# Reshaping a nanobody against Fusobacterium SepF

The starting design is a 119-residue nanobody modelled against two helices and the C-terminal tail of SepF, a cell division protein from Fusobacterium. Every structure and outcome here comes from computation, and no binding has been measured.

Target sequence: MDCEIAFFKPERFEECLKYVGYLKENKYVHINLADVEENTKKRIMDFLSGAMFIQEGKIIYLGENIICTVPKNGKYFLEYENKLSKKDYPGSYDEEEEIIPIFRK

Starting nanobody: QVQLVESGGGLVQPGGSLRLSCAASGSISGISAMGWYRQAPGEQRESVASMFHNGFILYADSVKGRFTISRDNAKNTVALQMNSLKPEDTAVYYCHALQLQAGKGVEYWGQGTQVTVSS

Folding the sequences together gives this model.
Amino acid sequence: MDCEIAFFKPERFEECLKYVGYLKENKYVHINLADVEENTKKRIMDFLSGAMFIQEGKIIYLGENIICTVPKNGKYFLEYENKLSKKDYPGSYDEEEEIIPIFRK
Amino acid sequence: QVQLVESGGGLVQPGGSLRLSCAASGSISGISAMGWYRQAPGEQRESVASMFHNGFILYADSVKGRFTISRDNAKNTVALQMNSLKPEDTAVYYCHALQLQAGKGVEYWGQGTQVTVSS
């Protein structure tokens, strides 16, 4: 189906792998993380952040459990983007949070 | 700080193969993705292949099916097998690592290795 934005509510990490493909197609991906366990939320956010960085996209925060990926050169307006703090980042914004390195055994 | 050391570049005929290798050292905890960029003269640097911690791989469309990225966790290395090389693959190839911390990214780059595909 031809669309500019896709809406998902994953339960498991593996469901998020396809979201990176939509970004390559210049689509926005709206993700409701409310049904995701906290450790899995962290894994999803780390994965998507890296994918967005590599593909020059962005993640915007729409609420405690709601994010949207923005493709390269994607346009959007978020009234309170300038008012959001680091503490509103779902599942991962703490200096003590574990970082999962590529060279794990 | 993270240090990246590339090897394996060189001169090859069209249709040939090369294998690039990149070893990471230093404060490598927190590297979440590692891979390769390339830059031809007068062009912008572009992503070629990236491997994530969970094994997910991104390839540029221009190299899909010809290039394969792999890793060796025991040696903290990634490798890029480049097959069916074309003149348009000629570029300096840079190893790249992305270190993420709560949405903040730090990039590390190798020195670059020349790959030349010419008759």

Numbering runs sequentially along each chain, without an antibody scheme. The nanobody's CDR2 loop lies across the helices: its Phe52, Phe56 and Leu58 cover a greasy patch that includes target Leu17, Val20, Phe47 and Ile54. Beside them, nanobody Asp61 forms a salt bridge with target Lys24. CDR3 leans on target Gly50 and Phe53, while CDR1 and nearby framework residues hold the tail's Ile102 and Phe103.

Each variant is built on, and compared with, the best design so far, called the template. Substitutions are always in the nanobody.

1. What does Lys104Arg/Gly105Val do in CDR3, where the lysine has no lasting contact and the glycine only grazes target Phe53? Prediction: the pair is expected to help, and it joins the template. Val105 now rests against target Phe53, while Arg104 finds no regular partner. Covering an aromatic ring with a small hydrophobic side chain is the likelier explanation, though neither substitution is tested alone.

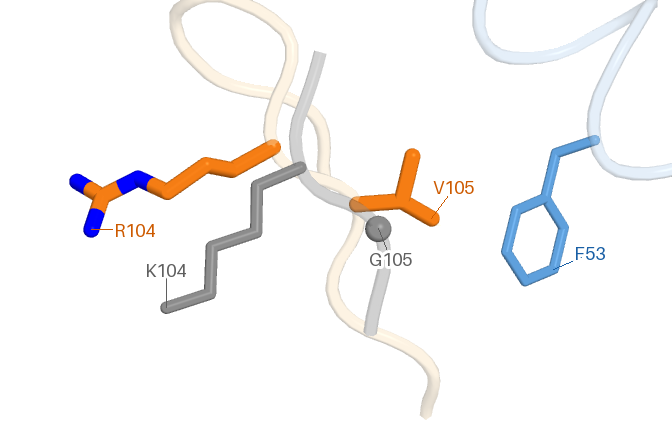
Gly105Val and Lys104Arg with target Phe53, showing old side chains in gray, new ones in orange and target residues in blue. Dashes in these pictures mark polar contacts in a single prediction; the text goes by what most predictions agree on, which may be fewer bonds.

2. How does Ile31Thr/Phe52His/His53Met/Leu98Ser fare? In this template, Ile31 and His53 have no persistent contacts. Phe52 covers target Phe47, Gly50, Ala51 and Ile54, and Leu98 meets target Gly50, Phe53 and Ile54. Prediction: the variant comes out far behind, with no reliable binding position. Making Phe52 and Leu98 more polar probably deprives the helix of its hydrophobic partners.

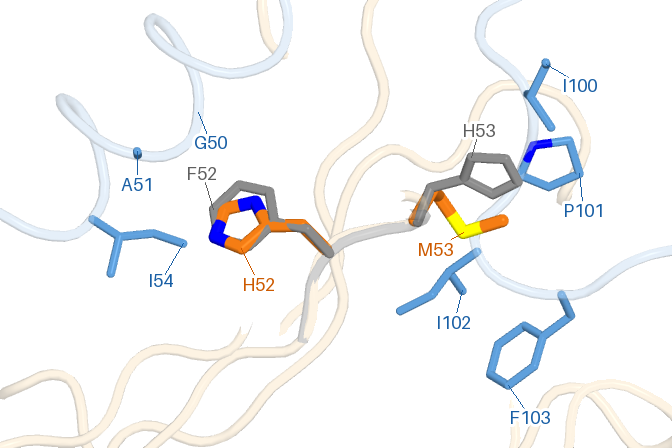
Phe52His and His53Met overlaid on the template's pose, near target Gly50, Ala51, Ile54 and Ile100 to Phe103.

3. What about Ile31Val/Phe56Asn? Ile31 has no regular partner, and Phe56 sits among target Leu17, Val20 and Phe47. Prediction: the effect is strongly negative, and the nanobody cannot be placed with confidence. A short, polar asparagine seems a poor replacement for a ring between these greasy side chains, although the valine may contribute.

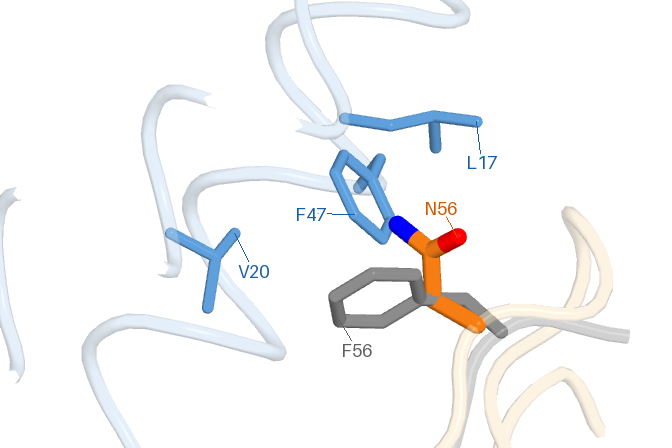
Phe56Asn overlaid on the template's pose, with target Leu17, Val20 and Phe47.

4. What follows from Phe56Pro/Leu58Asn, which changes the same ring along with a leucine touching target Val20 and Gln55? Prediction: the pair is expected to hurt badly, and no dependable pose emerges. Both substitutions remove hydrophobic surface, and proline may also distort the CDR2 backbone.

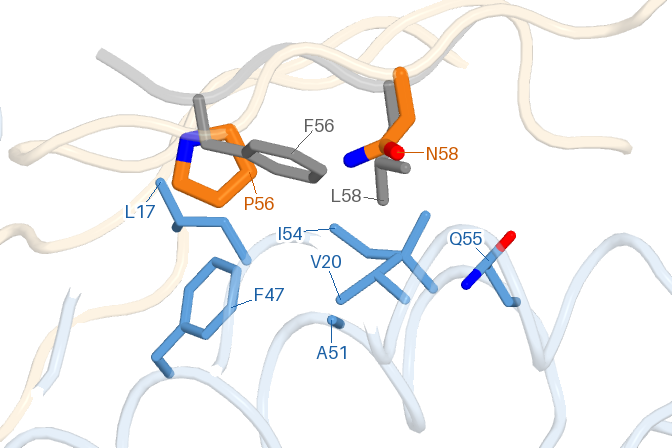
Phe56Pro and Leu58Asn overlaid on the template's pose, with target Leu17, Val20, Phe47, Ala51, Ile54 and Gln55.

5. Where does Gly30Asp/Ile31Leu/Phe52His/Glu107Gln land? Gly30 and Ile31 lack consistent contacts, Phe52 covers the helix from target Phe47 to Ile54, and Glu107 lies against target Phe53. Prediction: it is expected to impair binding severely, leaving the pose uncertain. Phe52His is shared with variant 2, which suggests that histidine is too polar for this spot without proving it.

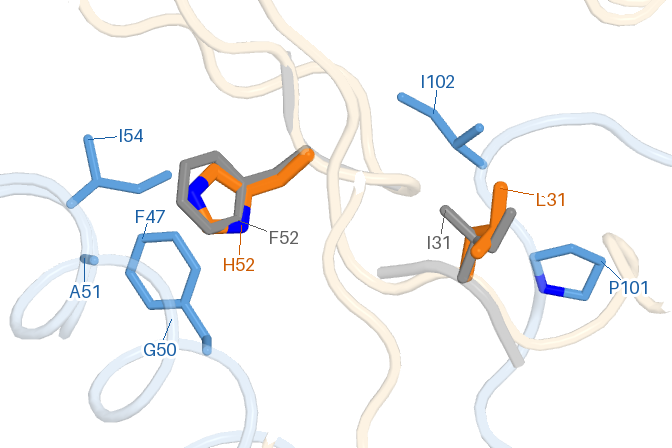
Phe52His and Ile31Leu overlaid on the template's pose, with target Phe47, Gly50, Ala51, Ile54, Pro101 and Ile102.

6. What comes of Gln101Arg/Ala102Asn, at two CDR3 positions with no sustained target contact? Prediction: the effect is positive, and both substitutions are carried forward. Arg101 lies along target Tyr93, Glu95 and Ile99 and hydrogen-bonds to the backbone of target Asp94, Glu95 and Glu97. Asn102 nestles against target Tyr89, Ser92 and Tyr93, bonding to the Tyr93 backbone. Nanobody Gly103 also gains a backbone hydrogen bond to target Tyr89. A loop leaves backbone groups exposed, so these polar side chains plausibly help CDR3 hold more of the acidic tail.

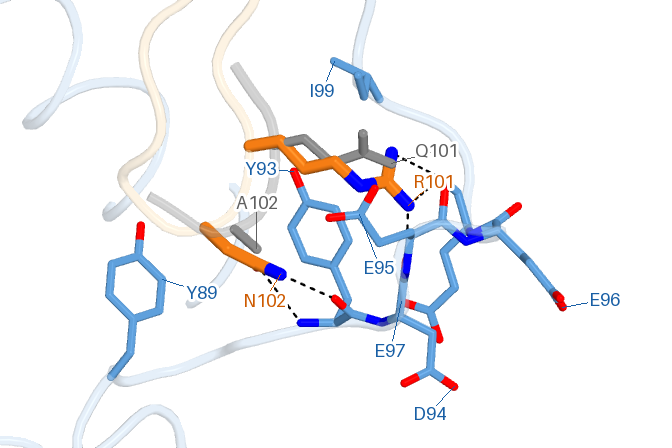
Gln101Arg and Ala102Asn with target Tyr89, Tyr93 to Glu97, and Ile99.

7. How does the design respond to Met51Ile/His53Met, whose original residues touch target Ile102 and Ile100, respectively? Prediction: it comes out about level, so the template stays. Neither replacement keeps a regular contact, and nanobody Arg101 lets go of target Glu97 and Ile99. These particular tail contacts appear to be dispensable.

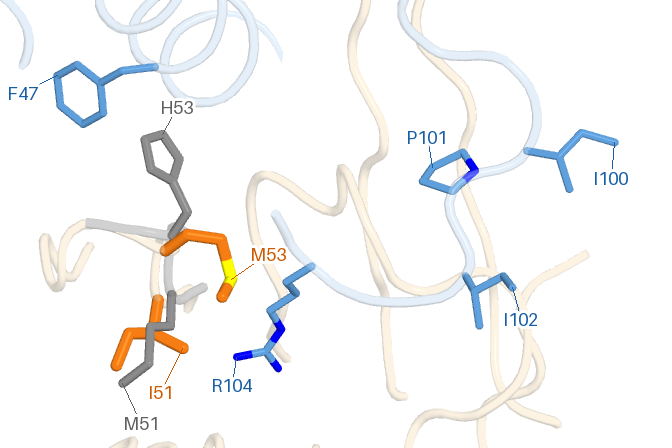
His53Met and Met51Ile with target Phe47, Ile100 to Ile102, and Arg104.

8. What is the effect of Gly30Ala/Asn54Ser, where the glycine brushes target Ile99 and the asparagine rests on target Phe13? Prediction: little changes, and the pair is not kept. Ala30 and Ser54 make the same contacts as their predecessors, so a small polar residue seems sufficient beside target Phe13.

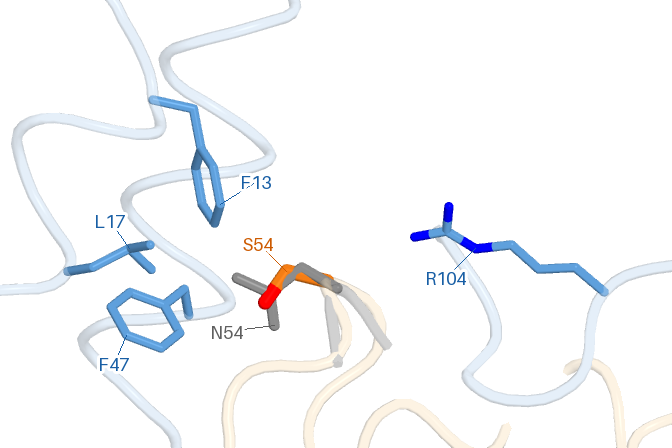
Asn54Ser with target Phe13, Leu17, Phe47 and Arg104.

9. What happens with Leu98Thr/Arg101Lys? The leucine meets target Phe53 and Ile54, and the arginine runs along the tail from target Tyr93 to Ile99. Prediction: the variant falls far behind, without a trustworthy pose. Lysine preserves the charge, whereas threonine is shorter and more polar than leucine. Lost hydrophobic contact at position 98 is a plausible cause, echoing variant 2, though the two changes are not separated.

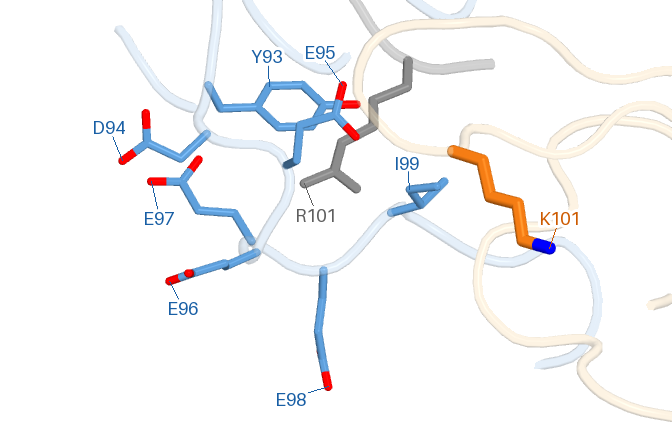
Arg101Lys overlaid on the template's pose, with target Tyr93 to Ile99.

10. How does His53Glu/Leu58Tyr compare? The histidine touches target Ile100, and the leucine fits among target Val20, Ala51, Ile54 and Gln55. Prediction: the pair is expected to impair binding greatly. Tyr58 keeps target Ile54 and Gln55 but trades Val20 and Ala51 for Lys24, and Glu53 has no lasting partner. Nanobody Ile31 and Met34 lose contacts with target Ile102, and nanobody Gly103 loses its bond to target Tyr89. The ring may be too bulky, or the new negative charge may repel the acidic tail.

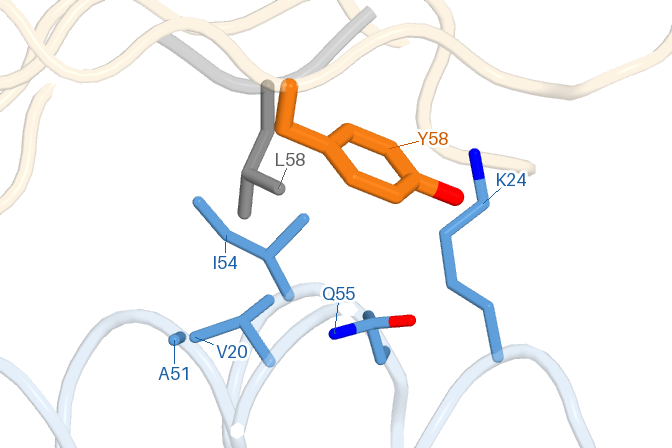
Leu58Tyr with target Val20, Lys24, Ala51, Ile54 and Gln55.

11. What does Asn54Gly/Phe56Tyr bring, given that Asn54 touches target Phe13 and Phe56 touches target Leu17, Val20 and Phe47? Prediction: the effect is negative. Gly54 loses target Phe13, Tyr56 keeps only target Leu17 and Phe47, and the bond from nanobody Gly103 to target Tyr89 disappears. Removing the side chain at 54 may loosen CDR2, but this pair alone cannot assign the blame.

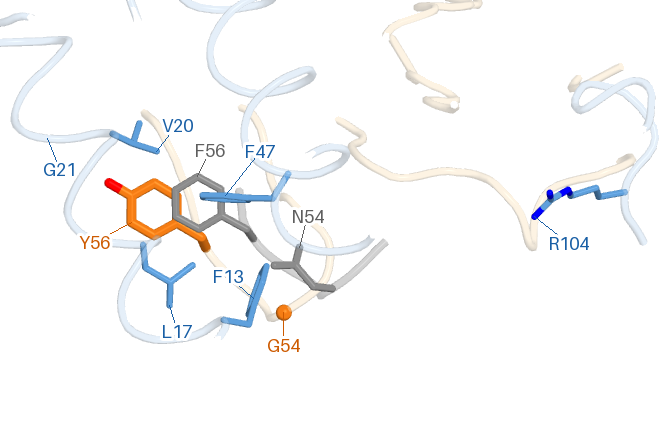
Phe56Tyr and Asn54Gly with target Phe13, Leu17, Val20, Gly21, Phe47 and Arg104.

12. And His53Asn/Phe56Tyr/Leu100Val/Glu107Gln? His53 touches target Ile100, Phe56 the greasy patch, Leu100 target Asp46 and Gly50, and Glu107 target Phe53. Prediction: the set is expected to improve binding and becomes the template. Asn53 moves to target Ile102, Tyr56 keeps all of the old ring's partners, Val100 retains target Asp46, and Gln107 stays on target Phe53. Nanobody Leu98 gains target Gly50, and nanobody Asn73 gains target Phe103. Shedding a negative charge may suit this acidic target, but no single substitution can take the credit. Tyrosine evidently can fit at 56, which casts suspicion on the glycine in variant 11.

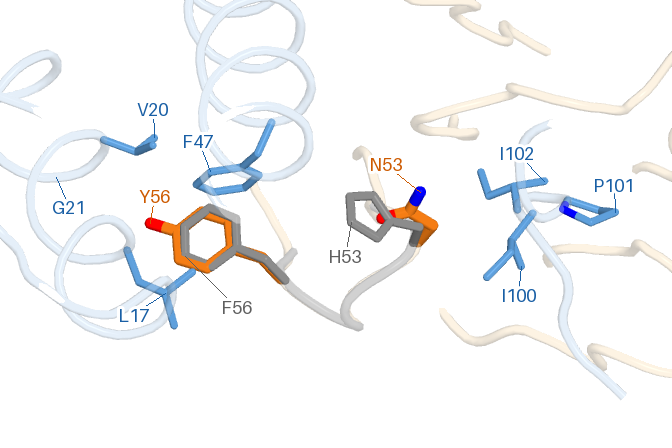
Phe56Tyr and His53Asn with target Leu17, Val20, Gly21, Phe47 and Ile100 to Ile102.

13. What results from Asn54Trp/Asn102Met? Asn54 sits against target Phe13 and Phe47, while Asn102 touches target Ser92 and Tyr93 and bonds to the latter's backbone. Prediction: the pair is expected to hurt. Trp54 leaves both phenylalanines and only skims target Arg43 and Ile100. Met102 lies against target Tyr89, Ser92 and Tyr93, but the hydrogen bond is gone. Nanobody Tyr56 and Leu58 lose target Val20 and Gln55, respectively. Excess bulk at 54 and the missing amide at 102 could both matter.

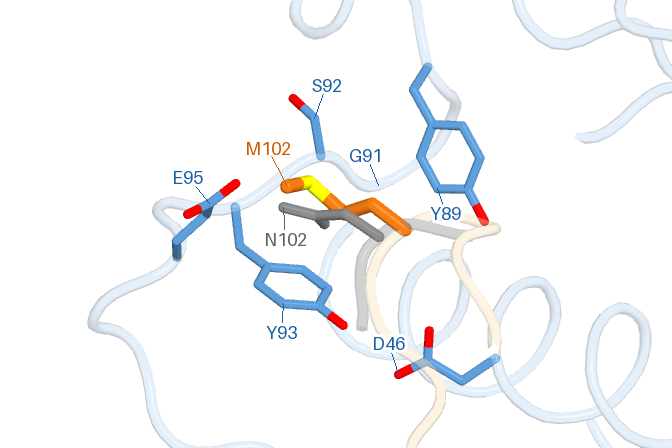
Asn102Met with target Asp46, Tyr89, Gly91 to Tyr93, and Glu95.

14. Where does Tyr56Trp/Gln107Val leave the design, with the tyrosine on target Leu17, Val20 and Phe47 and the glutamine on target Phe53? Prediction: it comes out behind. Val107 keeps its partner, but Trp56 exchanges target Leu17 for Lys24 and the pose shifts. Nanobody Leu58 loses target Ile54, and target Lys24 loses its hydrogen bond to nanobody Tyr59 and its salt bridge to Asp61. The larger ring probably pushes CDR2 out of place.

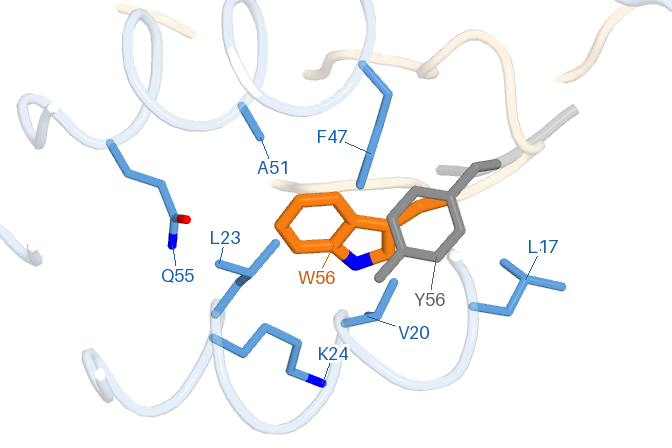
Tyr56Trp with target Leu17, Val20, Leu23, Lys24, Phe47, Ala51 and Gln55.

15. What about Arg101Leu/Arg104Gly? Arg101 now bonds to the backbone of target Glu95 and touches target Ile99, while Arg104 just reaches target Glu95. Prediction: the effect is roughly neutral, and the template is retained. Leu101 only brushes target Asp46, Tyr93 and Ile99, and Gly104 has no regular contact. Neither arginine looks essential here, which points further toward Leu98Thr as the problem in variant 9.

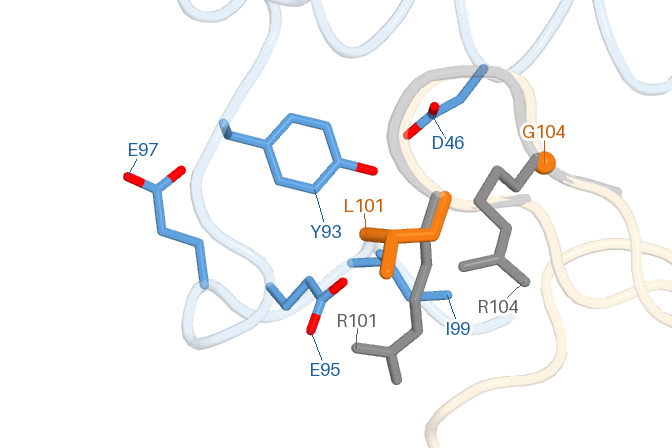
Arg101Leu and Arg104Gly with target Asp46, Tyr93, Glu95, Glu97 and Ile99.

16. How does Ser29Ala/Tyr56Gln/Tyr59Glu/Arg101His perform? Ser29 grazes target Ile99 and Pro101, Tyr56 covers the greasy patch, Tyr59 makes a backbone hydrogen bond to target Lys24, and Arg101 holds target Glu95 and Ile99. Prediction: the set is expected to impair binding. Ala29 and Glu59 lose their contacts, His101 only skims target Asp46, and nanobody Asp61 loses its salt bridge. Gln56 reaches the same residues as tyrosine but offers less hydrophobic surface. That, along with releasing target Lys24, may explain the decline.

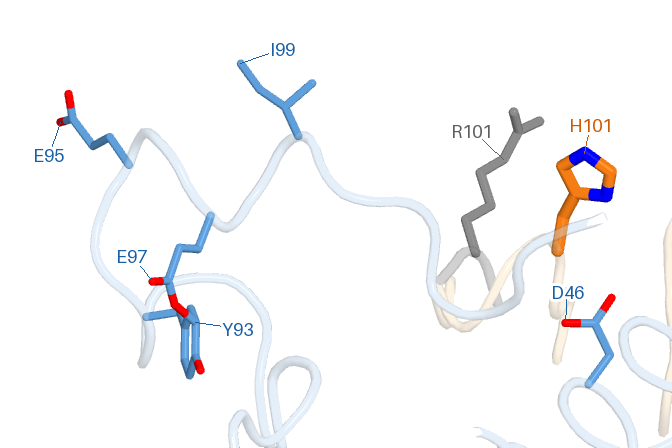
Arg101His with target Asp46, Tyr93, Glu95, Glu97 and Ile99.

17. What does Met34Val/Val100Tyr do, where the methionine touches target Phe103 and the valine touches target Asp46? Prediction: the effect is negative. Val34 no longer reaches the tail, and Tyr100 moves to target Ser49 and Gly50. Nanobody Ile31, Asn73 and Asn102 lose target Ile102, Phe103 and Ser92, respectively. The shorter side chain at 34 may weaken the tail's seat, although crowding at 100 is also possible.

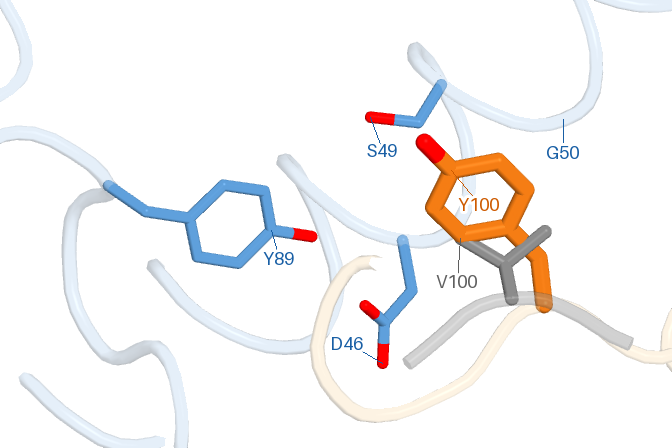
Val100Tyr with target Asp46, Ser49, Gly50 and Tyr89.

The best design overall is variant 12, carrying His53Asn/Phe56Tyr/Leu100Val/Gln101Arg/Ala102Asn/Lys104Arg/Gly105Val/Glu107Gln. It comes out far ahead of the start in the prediction, with moderate confidence in its modelled interface.

Final nanobody: QVQLVESGGGLVQPGGSLRLSCAASGSISGISAMGWYRQAPGEQRESVASMFNNGYILYADSVKGRFTISRDNAKNTVALQMNSLKPEDTAVYYCHALQVRNGRVVQYWGQGTQVTVSS

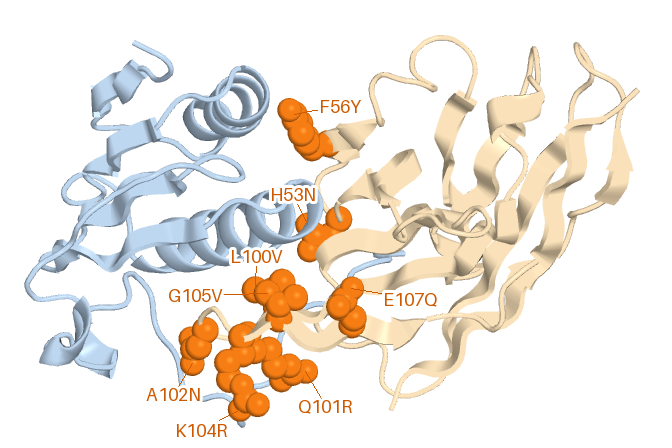
The whole final complex, with the target in pale blue, the nanobody in pale orange and side chains that differ from the start as orange spheres.

What does SepF want from a binder? The predictions chiefly favor well-fitted hydrophobic cover for its helices. Nanobody Phe52, a phenylalanine or tyrosine at 56, and Leu58 cover the patch around target Leu17, Val20, Phe47 and Ile54, while nanobody Leu98 and Val105 meet target Phe53. A small polar residue at nanobody position 54 suits target Phe13, and nanobody Tyr59 and Asp61 secure target Lys24.

Along the tail, the predictions favor nanobody Asn102 bonding to the backbone of target Tyr93, and nanobody Ile31 and Met34 supporting target Ile102 and Phe103. Nanobody positions 30, 51, 101 and 104 appear more forgiving.

They disfavor variants with more polar replacements for nanobody Phe52, Leu58 or Leu98, non-aromatic residues at 56, glycine at 54, tryptophan at 54 or 56, and tyrosine at 58 or 100. Because every variant combines substitutions, these preferences for individual positions remain inferences.